# Mutating a nanobody against a Smg homolog

The target was the protein Smg homolog from Gammaproteobacteria.

Target sequence: MYTVEEYRKIDTAGQGFLMFLEQINVLDATTREMVIDRVMDLDAASISLEDLKWVVLMVLFNVPGKETAYAQMEDLIFDEVDGPLH

Starting nanobody, numbered sequentially along the chain: QVQLQESGGGLVQAGGSLRLSCAASGSIPGIRSMTWYRQAPGKQREWVATMTAGGLELYASSVEGRFTLSRDNAKNTVYLQMNSLKPEDTAVYYCNLLLDTGRYWGQGTQVTVSS

In silico complex, binder last:
Amino acid sequence: MYTVEEYRKIDTAGQGFLMFLEQINVLDATTREMVIDRVMDLDAASISLEDLKWVVLMVLFNVPGKETAYAQMEDLIFDEVDGPLH
Amino acid sequence: QVQLQESGGGLVQAGGSLRLSCAASGSIPGIRSMTWYRQAPGKQREWVATMTAGGLELYASSVEGRFTLSRDNAKNTVYLQMNSLKPEDTAVYYCNLLLDTGRYWGQGTQVTVSS
Repeated sequence: MYTVEEYRKIDTAGQGFLMFLEQINVLDATTREMVIDRVMDLDAASISLEDLKWVVLMVLFNVPGKETAYAQMEDLIFDEVDGPLH
Repeated sequence: QVQLQESGGGLVQAGGSLRLSCAASGSIPGIRSMTWYRQAPGKQREWVATMTAGGLELYASSVEGRFTLSRDNAKNTVYLQMNSLKPEDTAVYYCNLLLDTGRYWGQGTQVTVSS
């Protein structure tokens, strides 16, 4: 699934997060590969988990028909900051 | 208390440019991201662009190549340079600041692009 270059840029925590998102149907195989492709296009040597979440959000926003997944991902980002909201 | 001050909106002809500013003041512990959203009349608010603490810049495809984020870390200010403006860019633009302590919104600045 991951090349050596992809593994170096997306560490184990990031890979586990993408797998989790796929398990809960926020990502599918196509959008997961789009996320990986966009990460590989970045100039940075690696990506933090927090930045990876924003790349996921961007990919989902920009793909027609992924509005529900986008909303779920946006909730995930903001729930971490706000906690459980209460 | 964190307060956000958006500025730089206005009326501009199609093809023109504007630069929006979002300045954060007050106690600002740990800025995680600064995001621009926009909302046109009768439409849902849409994501436009985000700058993360690590300097990652992400854009909606409808604005990529035309809009550019920049940052003044000393002033805790993010800028949105908007070039080649189109009538469909007409909206109220909102700044959102994500901190370790929560999310904060500005009141918005109107951008109107005449055809």

All structures and binding effects described here were computed rather than measured, so however reasonable they seem, they remain predictions.

1. R32S+T52E was made on the starting nanobody, the initial template. Binder Arg32 in CDR1 had formed a salt bridge with target Glu50, while binder Thr52 in CDR2 had hydrogen-bonded to target Asp51 and touched Trp54. The variant came out far behind in the prediction and could not be placed reliably. Removing a positive charge and adding a negative one probably suited this acidic patch poorly.

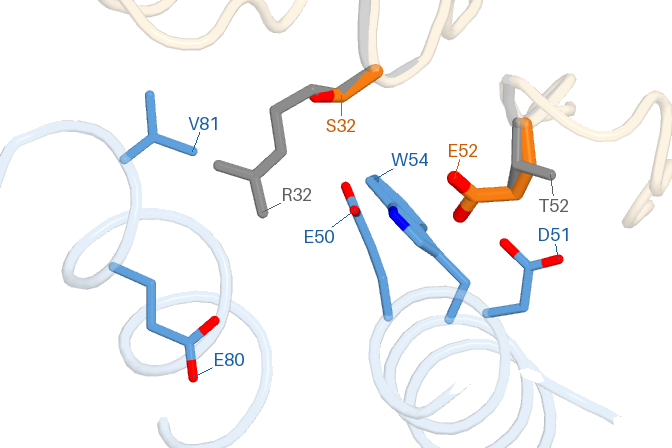
R32S+T52E overlaid on the template near target Glu50, Asp51 and Trp54, with old side chains gray, new ones orange and target residues blue. Each close-up shows one of several predicted models, with close polar atoms joined by dashes; a bond that most other predictions lack is treated as absent in the text.

2. A53G+L58N altered CDR2, where Ala53 had no consistent contact and Leu58 lay against target Trp54, Val55 and Met58. Predicted affinity decreased sharply, and the binding geometry became uncertain. A polar amide may have matched that hydrophobic helix surface badly, although glycine could also have loosened the loop.

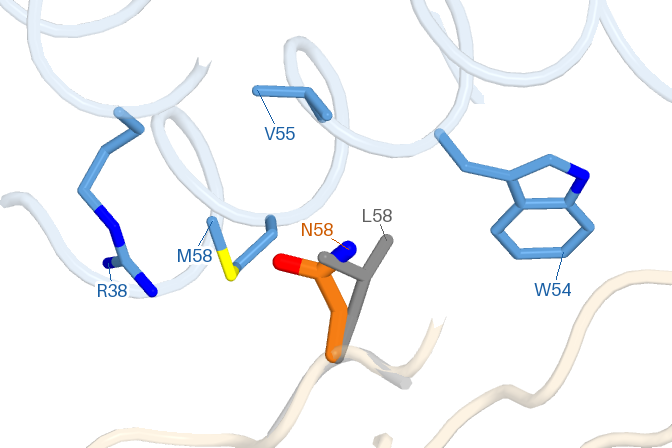
L58N overlaid on the template beside target Trp54, Val55 and Met58.

3. S33G+L58R changed two binder residues that had rested on target Trp54, Ser33 of CDR1 and Leu58. The variant was expected to be a much weaker binder. No dependable arrangement emerged, but burying arginine's charge among nonpolar side chains would plausibly be costly, as might losing the serine contact.

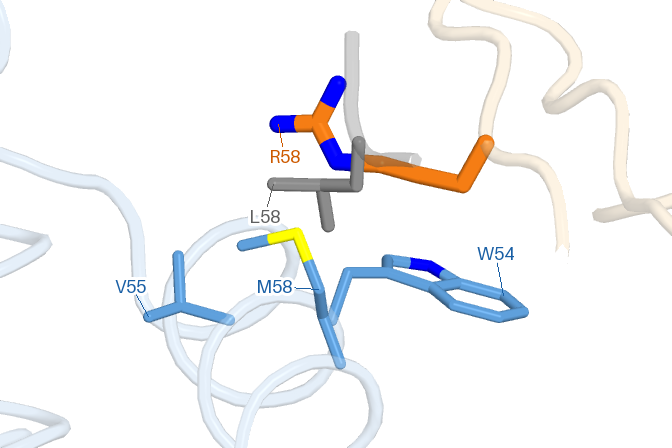
L58R with target Trp54, Val55 and Met58.

4. S33R+T35D placed opposite charges in CDR1, where Ser33 had packed against target Trp54 and Thr35 had only grazed it. The pair was predicted to destabilize the complex greatly. New contacts could not be assigned; there may have been too little room or water beside the indole ring for charged groups.

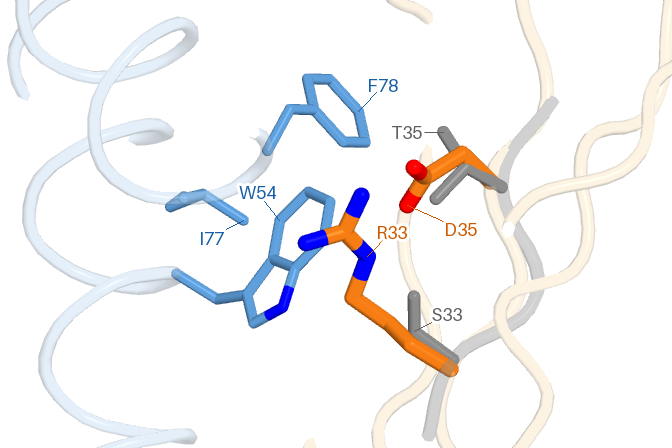
S33R+T35D overlaid on the template near target Trp54, Ile77 and Phe78.

5. R103K replaced a CDR3 arginine that leaned on target Phe78. The variant was superior by the score and became the template. Lysine kept both the positive charge and the Phe78 contact, so the contacts did not explain the gain.

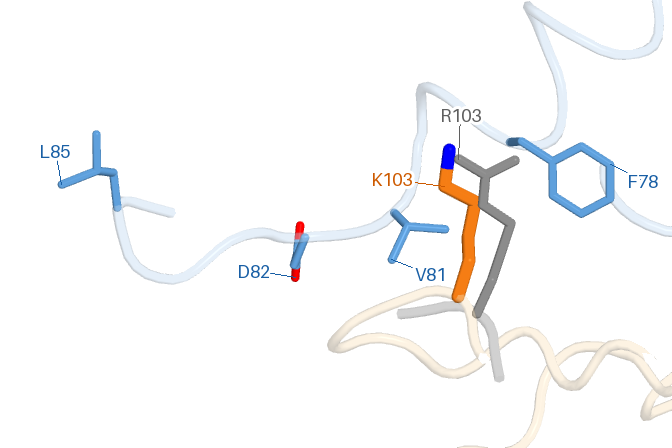
R103K with target Phe78, Val81, Asp82 and Leu85.

6. T50R+L58Y enlarged two CDR2 residues. Both had touched target Trp54, and the leucine had also reached target Val55 and Met58. This variant was far inferior by the score, with no trustworthy placement on the target. Crowding against the helix was a likely cause, though either mutation could have been responsible.

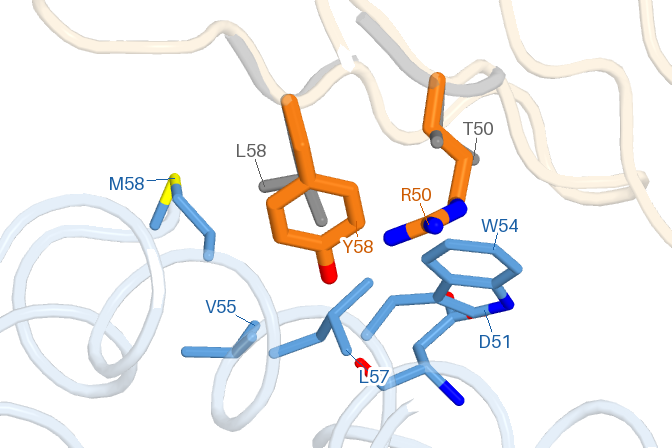
T50R+L58Y overlaid on the template beside target Asp51, Trp54 and Met58.

7. S33G+L56G removed the binder serine that touched target Trp54 and the CDR2 leucine that covered target Leu42 and Asp51. Predicted affinity decreased steeply, leaving the interface unresolved. Two glycines probably gave up packing surface while making the loops harder to hold in shape.

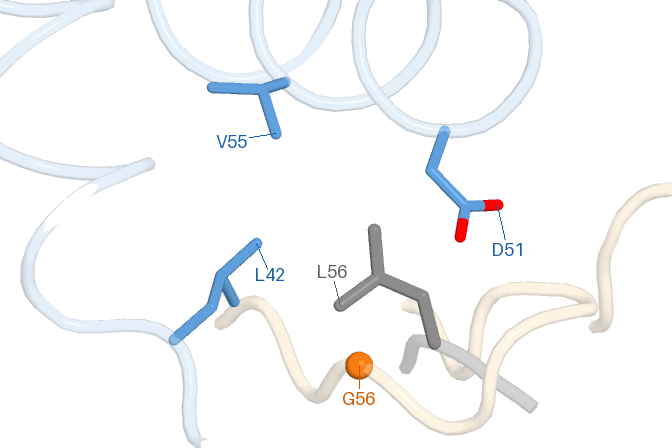
L56G with target Leu42, Asp51 and Val55.

8. L99I+K103Q changed CDR3, where Leu99 had brushed target Val81 and the lysine had rested on target Phe78. The variant came out about level in the prediction, and the template was kept. Both new residues reproduced the old contacts, suggesting that a positive charge at binder position 103 was dispensable.

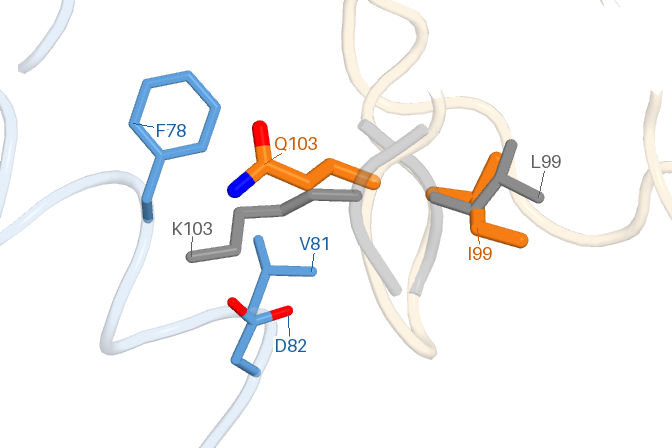
L99I+K103Q with target Phe78, Val81 and Asp82.

9. G54N+G102P replaced two lightly engaged glycines, one in CDR2 near target Asp51 and one in CDR3 near target Val81 and Asp82. The variant was expected to be a weaker binder. Binder Asn54 hydrogen-bonded to target Ser48 and Asp51, whereas the proline held no lasting contact. Its rigid backbone may have cost more than the new bonds returned, but the effects were not separated.

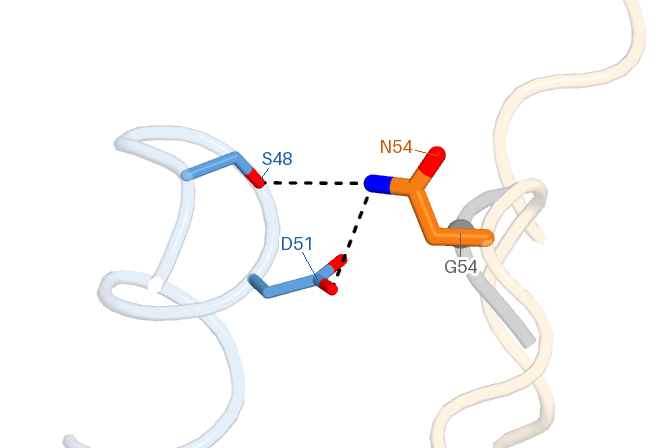
G54N with target Ser48 and Asp51.

10. L58R+L99G exchanged the binder leucine on target Trp54, Val55 and Met58 and the one skimming target Val81. The combination was predicted to destabilize the complex severely, and no clear binding mode remained. As in variant 3, a charge on the hydrophobic patch was a reasonable suspect, again confounded by an accompanying glycine.

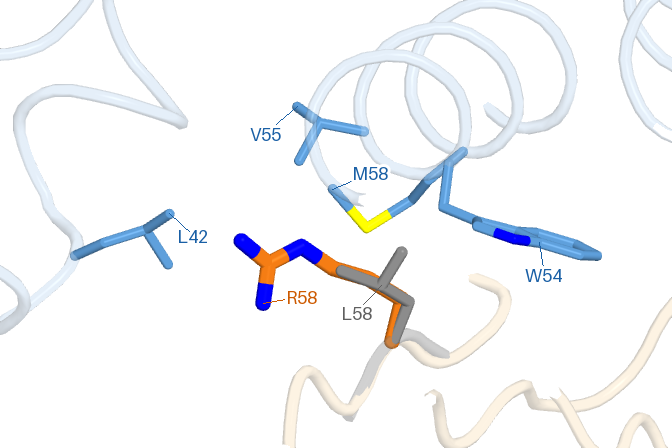
L58R overlaid on the template near target Leu42, Trp54, Val55 and Met58.

11. N96M+D100I made two CDR3 positions hydrophobic. The asparagine had made glancing contact with target Phe78, and the aspartate with target Val81. The variant came out far behind in the prediction. Methionine now packed against Phe78, while isoleucine found no steady partner. These contacts did not account for the loss; perhaps the polar residues had supported the loop's shape.

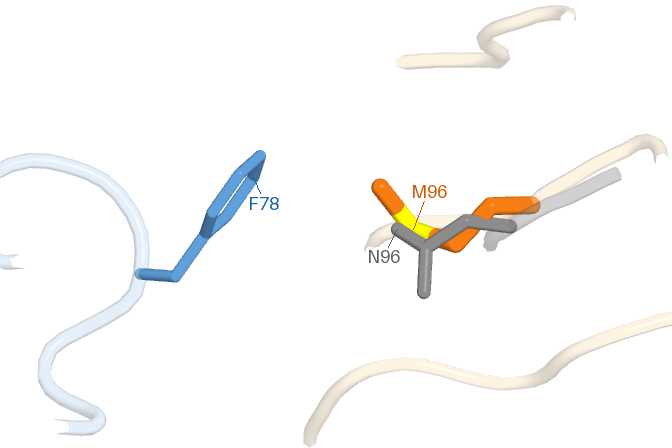
N96M with target Phe78.

12. S33V+L58F added nonpolar bulk at two binder positions that had both contacted target Trp54. A large decrease in predicted affinity followed, without a credible docked structure. Hydrophobicity alone seemed insufficient here, possibly because the branched valine or the phenyl ring exceeded the available space.

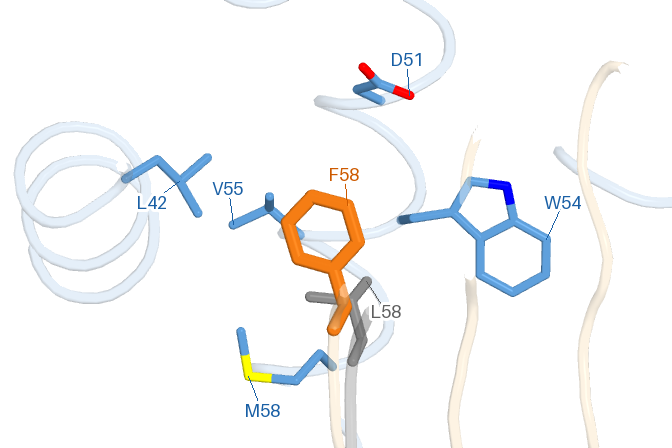
L58F with target Leu42, Trp54, Val55 and Met58.

13. R32H+L58W replaced binder Arg32, which in this template formed salt bridges with target Glu50 and Glu80, and the leucine on target Trp54, Val55 and Met58. The variant was expected to be a far weaker binder, and its position was uncertain. Histidine, shorter and mostly neutral, probably could not sustain the bridges, while tryptophan may have been too large.

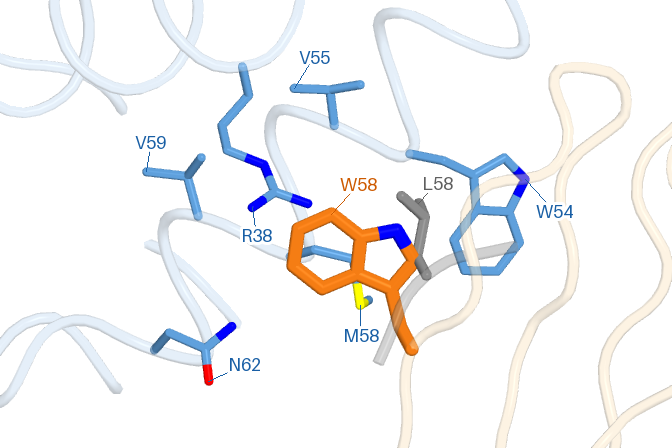
L58W with target Arg38, Trp54, Val55 and Met58.

14. L98Y changed a single CDR3 leucine that sat against target Phe78 and Val81. It was inferior by the score. Tyrosine packed against target Trp54 and Phe78 and hydrogen-bonded to Glu74. However, binder Tyr37 lost its own bond to that glutamate, binder Thr50 left target Trp54, and binder Arg32 came near the like-charged target Lys53. Despite some further polar contacts, the larger ring seemed to disturb more than it added.

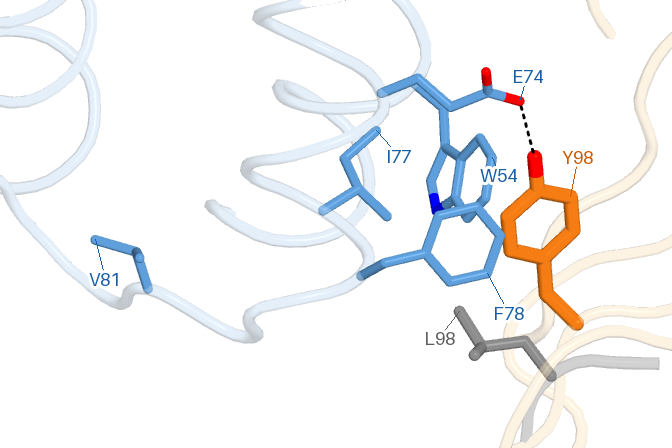
L98Y with target Trp54, Glu74, Phe78 and Val81.

15. L58V+Y59F shortened the leucine on target Trp54, Val55 and Met58 and removed the hydroxyl from binder Tyr59, which had only grazed target Met58 and Asn62. Predicted affinity increased, and this became the template. Valine packed only against target Met58, and phenylalanine made a backbone hydrogen bond to target Asn62. Binder Trp47 gained contact with target Leu57, as did binder Leu56 with target Val55. A smaller hydrophobic residue may have let its neighbors settle closer, although neither mutation was tested alone.

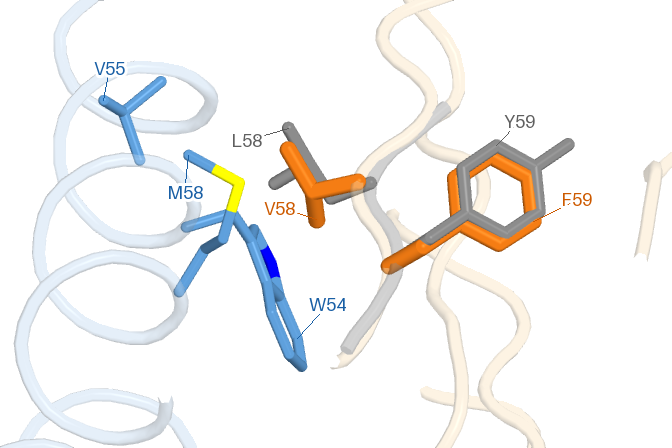
L58V+Y59F with target Trp54, Val55 and Met58.

16. F59V+K103R replaced the binder phenylalanine bonded through the backbone to target Asn62 and the lysine that now only brushed target Phe78. The variant came out behind in the prediction. Valine lost the hydrogen bond, while arginine packed against Phe78. An aromatic ring may have helped position the CDR2 backbone, and variant 5 had already favored lysine over arginine.

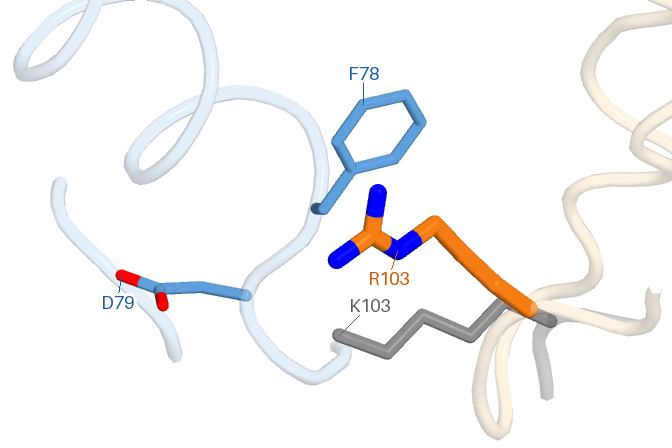
K103R with target Phe78 and Asp79.

17. R32Y+G102K exchanged the binder arginine paired with target Glu50 and a CDR3 glycine that had no regular contact. The pair was predicted to destabilize the complex substantially. Tyrosine found no stable partner, lysine scarcely reached target Asp82, and binder Leu56 lost target Val55. The missing salt bridge was the likeliest cause, and a charge added elsewhere apparently could not replace it.

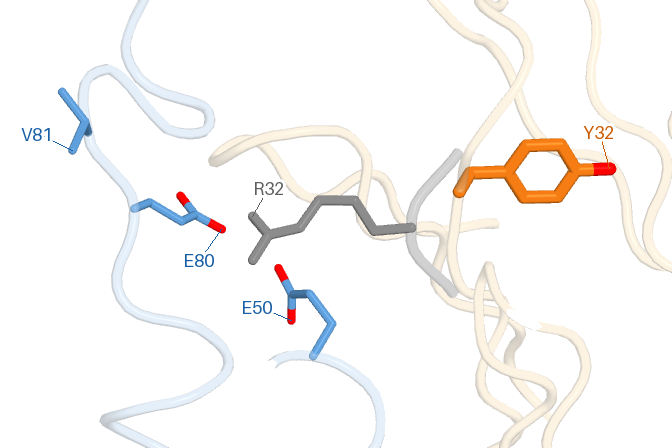
R32Y with target Glu50, Glu80 and Val81.

18. R32Y+L56F put aromatic rings in place of the arginine bridging to target Glu50 and the leucine touching target Leu42, Asp51 and Val55. The variant was far inferior by the score and had no reliable orientation. Loss of the charge probably mattered again, and phenylalanine may have added crowding.

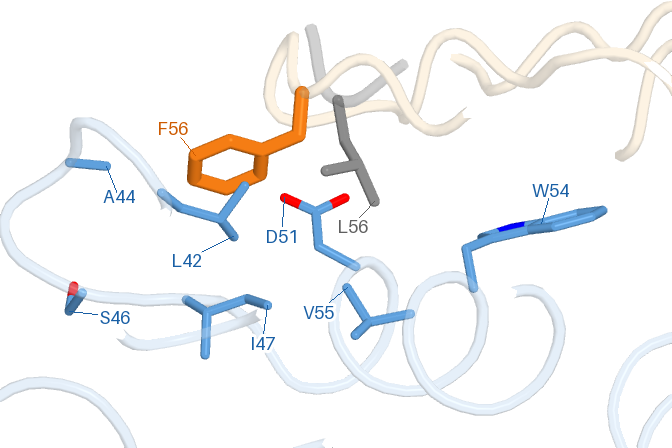
L56F with target Leu42, Asp51, Trp54 and Val55.

19. G54N+K103Y changed the binder glycine lightly touching target Asp51 and the lysine lightly touching target Phe78. The variant was expected to be a stronger binder and became the template. Asparagine again hydrogen-bonded to target Ser48 and Asp51. Tyrosine lay against target Phe78, Val81, Gly83 and Pro84, with backbone-to-backbone hydrogen bonds to Gly83 and Leu85, and binder Tyr104 also met target Leu85. Because the same asparagine bonds had accompanied a loss in variant 9, engagement of the target's tail was an attractive explanation, though K103Y was never isolated.

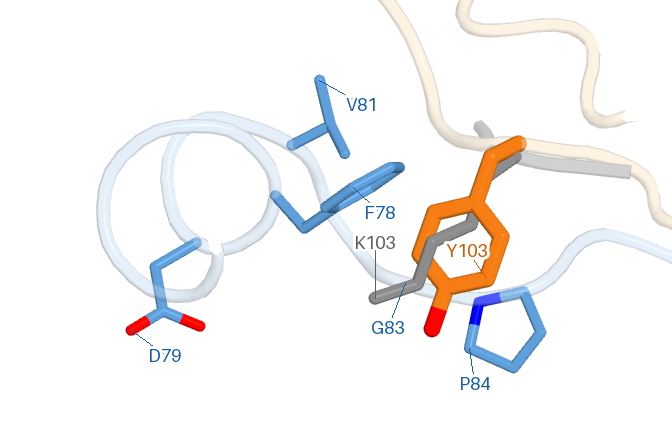
K103Y with target Phe78, Val81, Gly83 and Pro84.

Variant 19 was the best design overall. It carried G54N+L58V+Y59F+R103Y relative to the starting nanobody and came out far ahead of it in the prediction, with a confidently modelled interface.

Final sequence: QVQLQESGGGLVQAGGSLRLSCAASGSIPGIRSMTWYRQAPGKQREWVATMTANGLEVFASSVEGRFTLSRDNAKNTVYLQMNSLKPEDTAVYYCNLLLDTGYYWGQGTQVTVSS

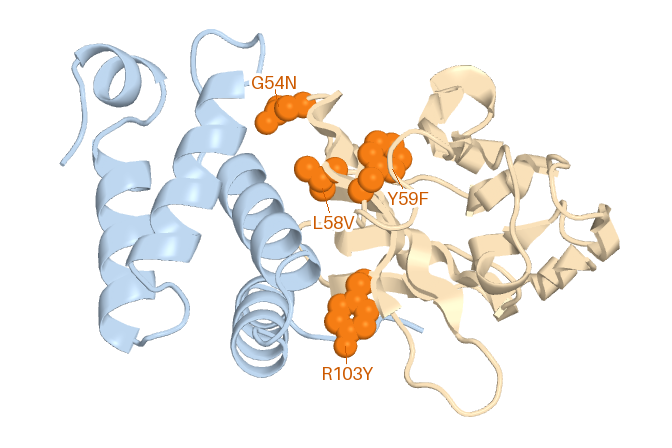
The final complex, with the target pale blue, the binder pale orange and side chains that differ from the start as orange spheres.

The predictions favored a close fit to the target helix bearing Trp54, Met58 and Phe61, supplied by small binder residues at 33, 50 and 52, leucine at 56 and the framework's Trp47. Binder position 58 did best with a compact aliphatic side chain, valine, next to an aromatic residue at 59. Around this core, the preferred designs kept binder Arg32 paired with target Glu50, binder Thr52 bonded to target Asp51, and binder Tyr37 bonded to target Glu74. In CDR3 they kept Leu98 against target Phe78 and Val81. The best combined binder Tyr103 along the target's tail with binder Asn54 beside target Ser48 and Asp51.

The same predictions argued against replacing binder Arg32, putting polar, charged or aromatic residues at 58, and introducing charges, bulk or glycine around target Trp54. Most of these warnings came from paired mutations, so they applied most firmly to the combinations tried. New contacts alone did not ensure higher predicted affinity: the favored designs added them while preserving the existing salt bridge to Glu50 and the hydrogen bonds to Asp51 and Glu74 on the target.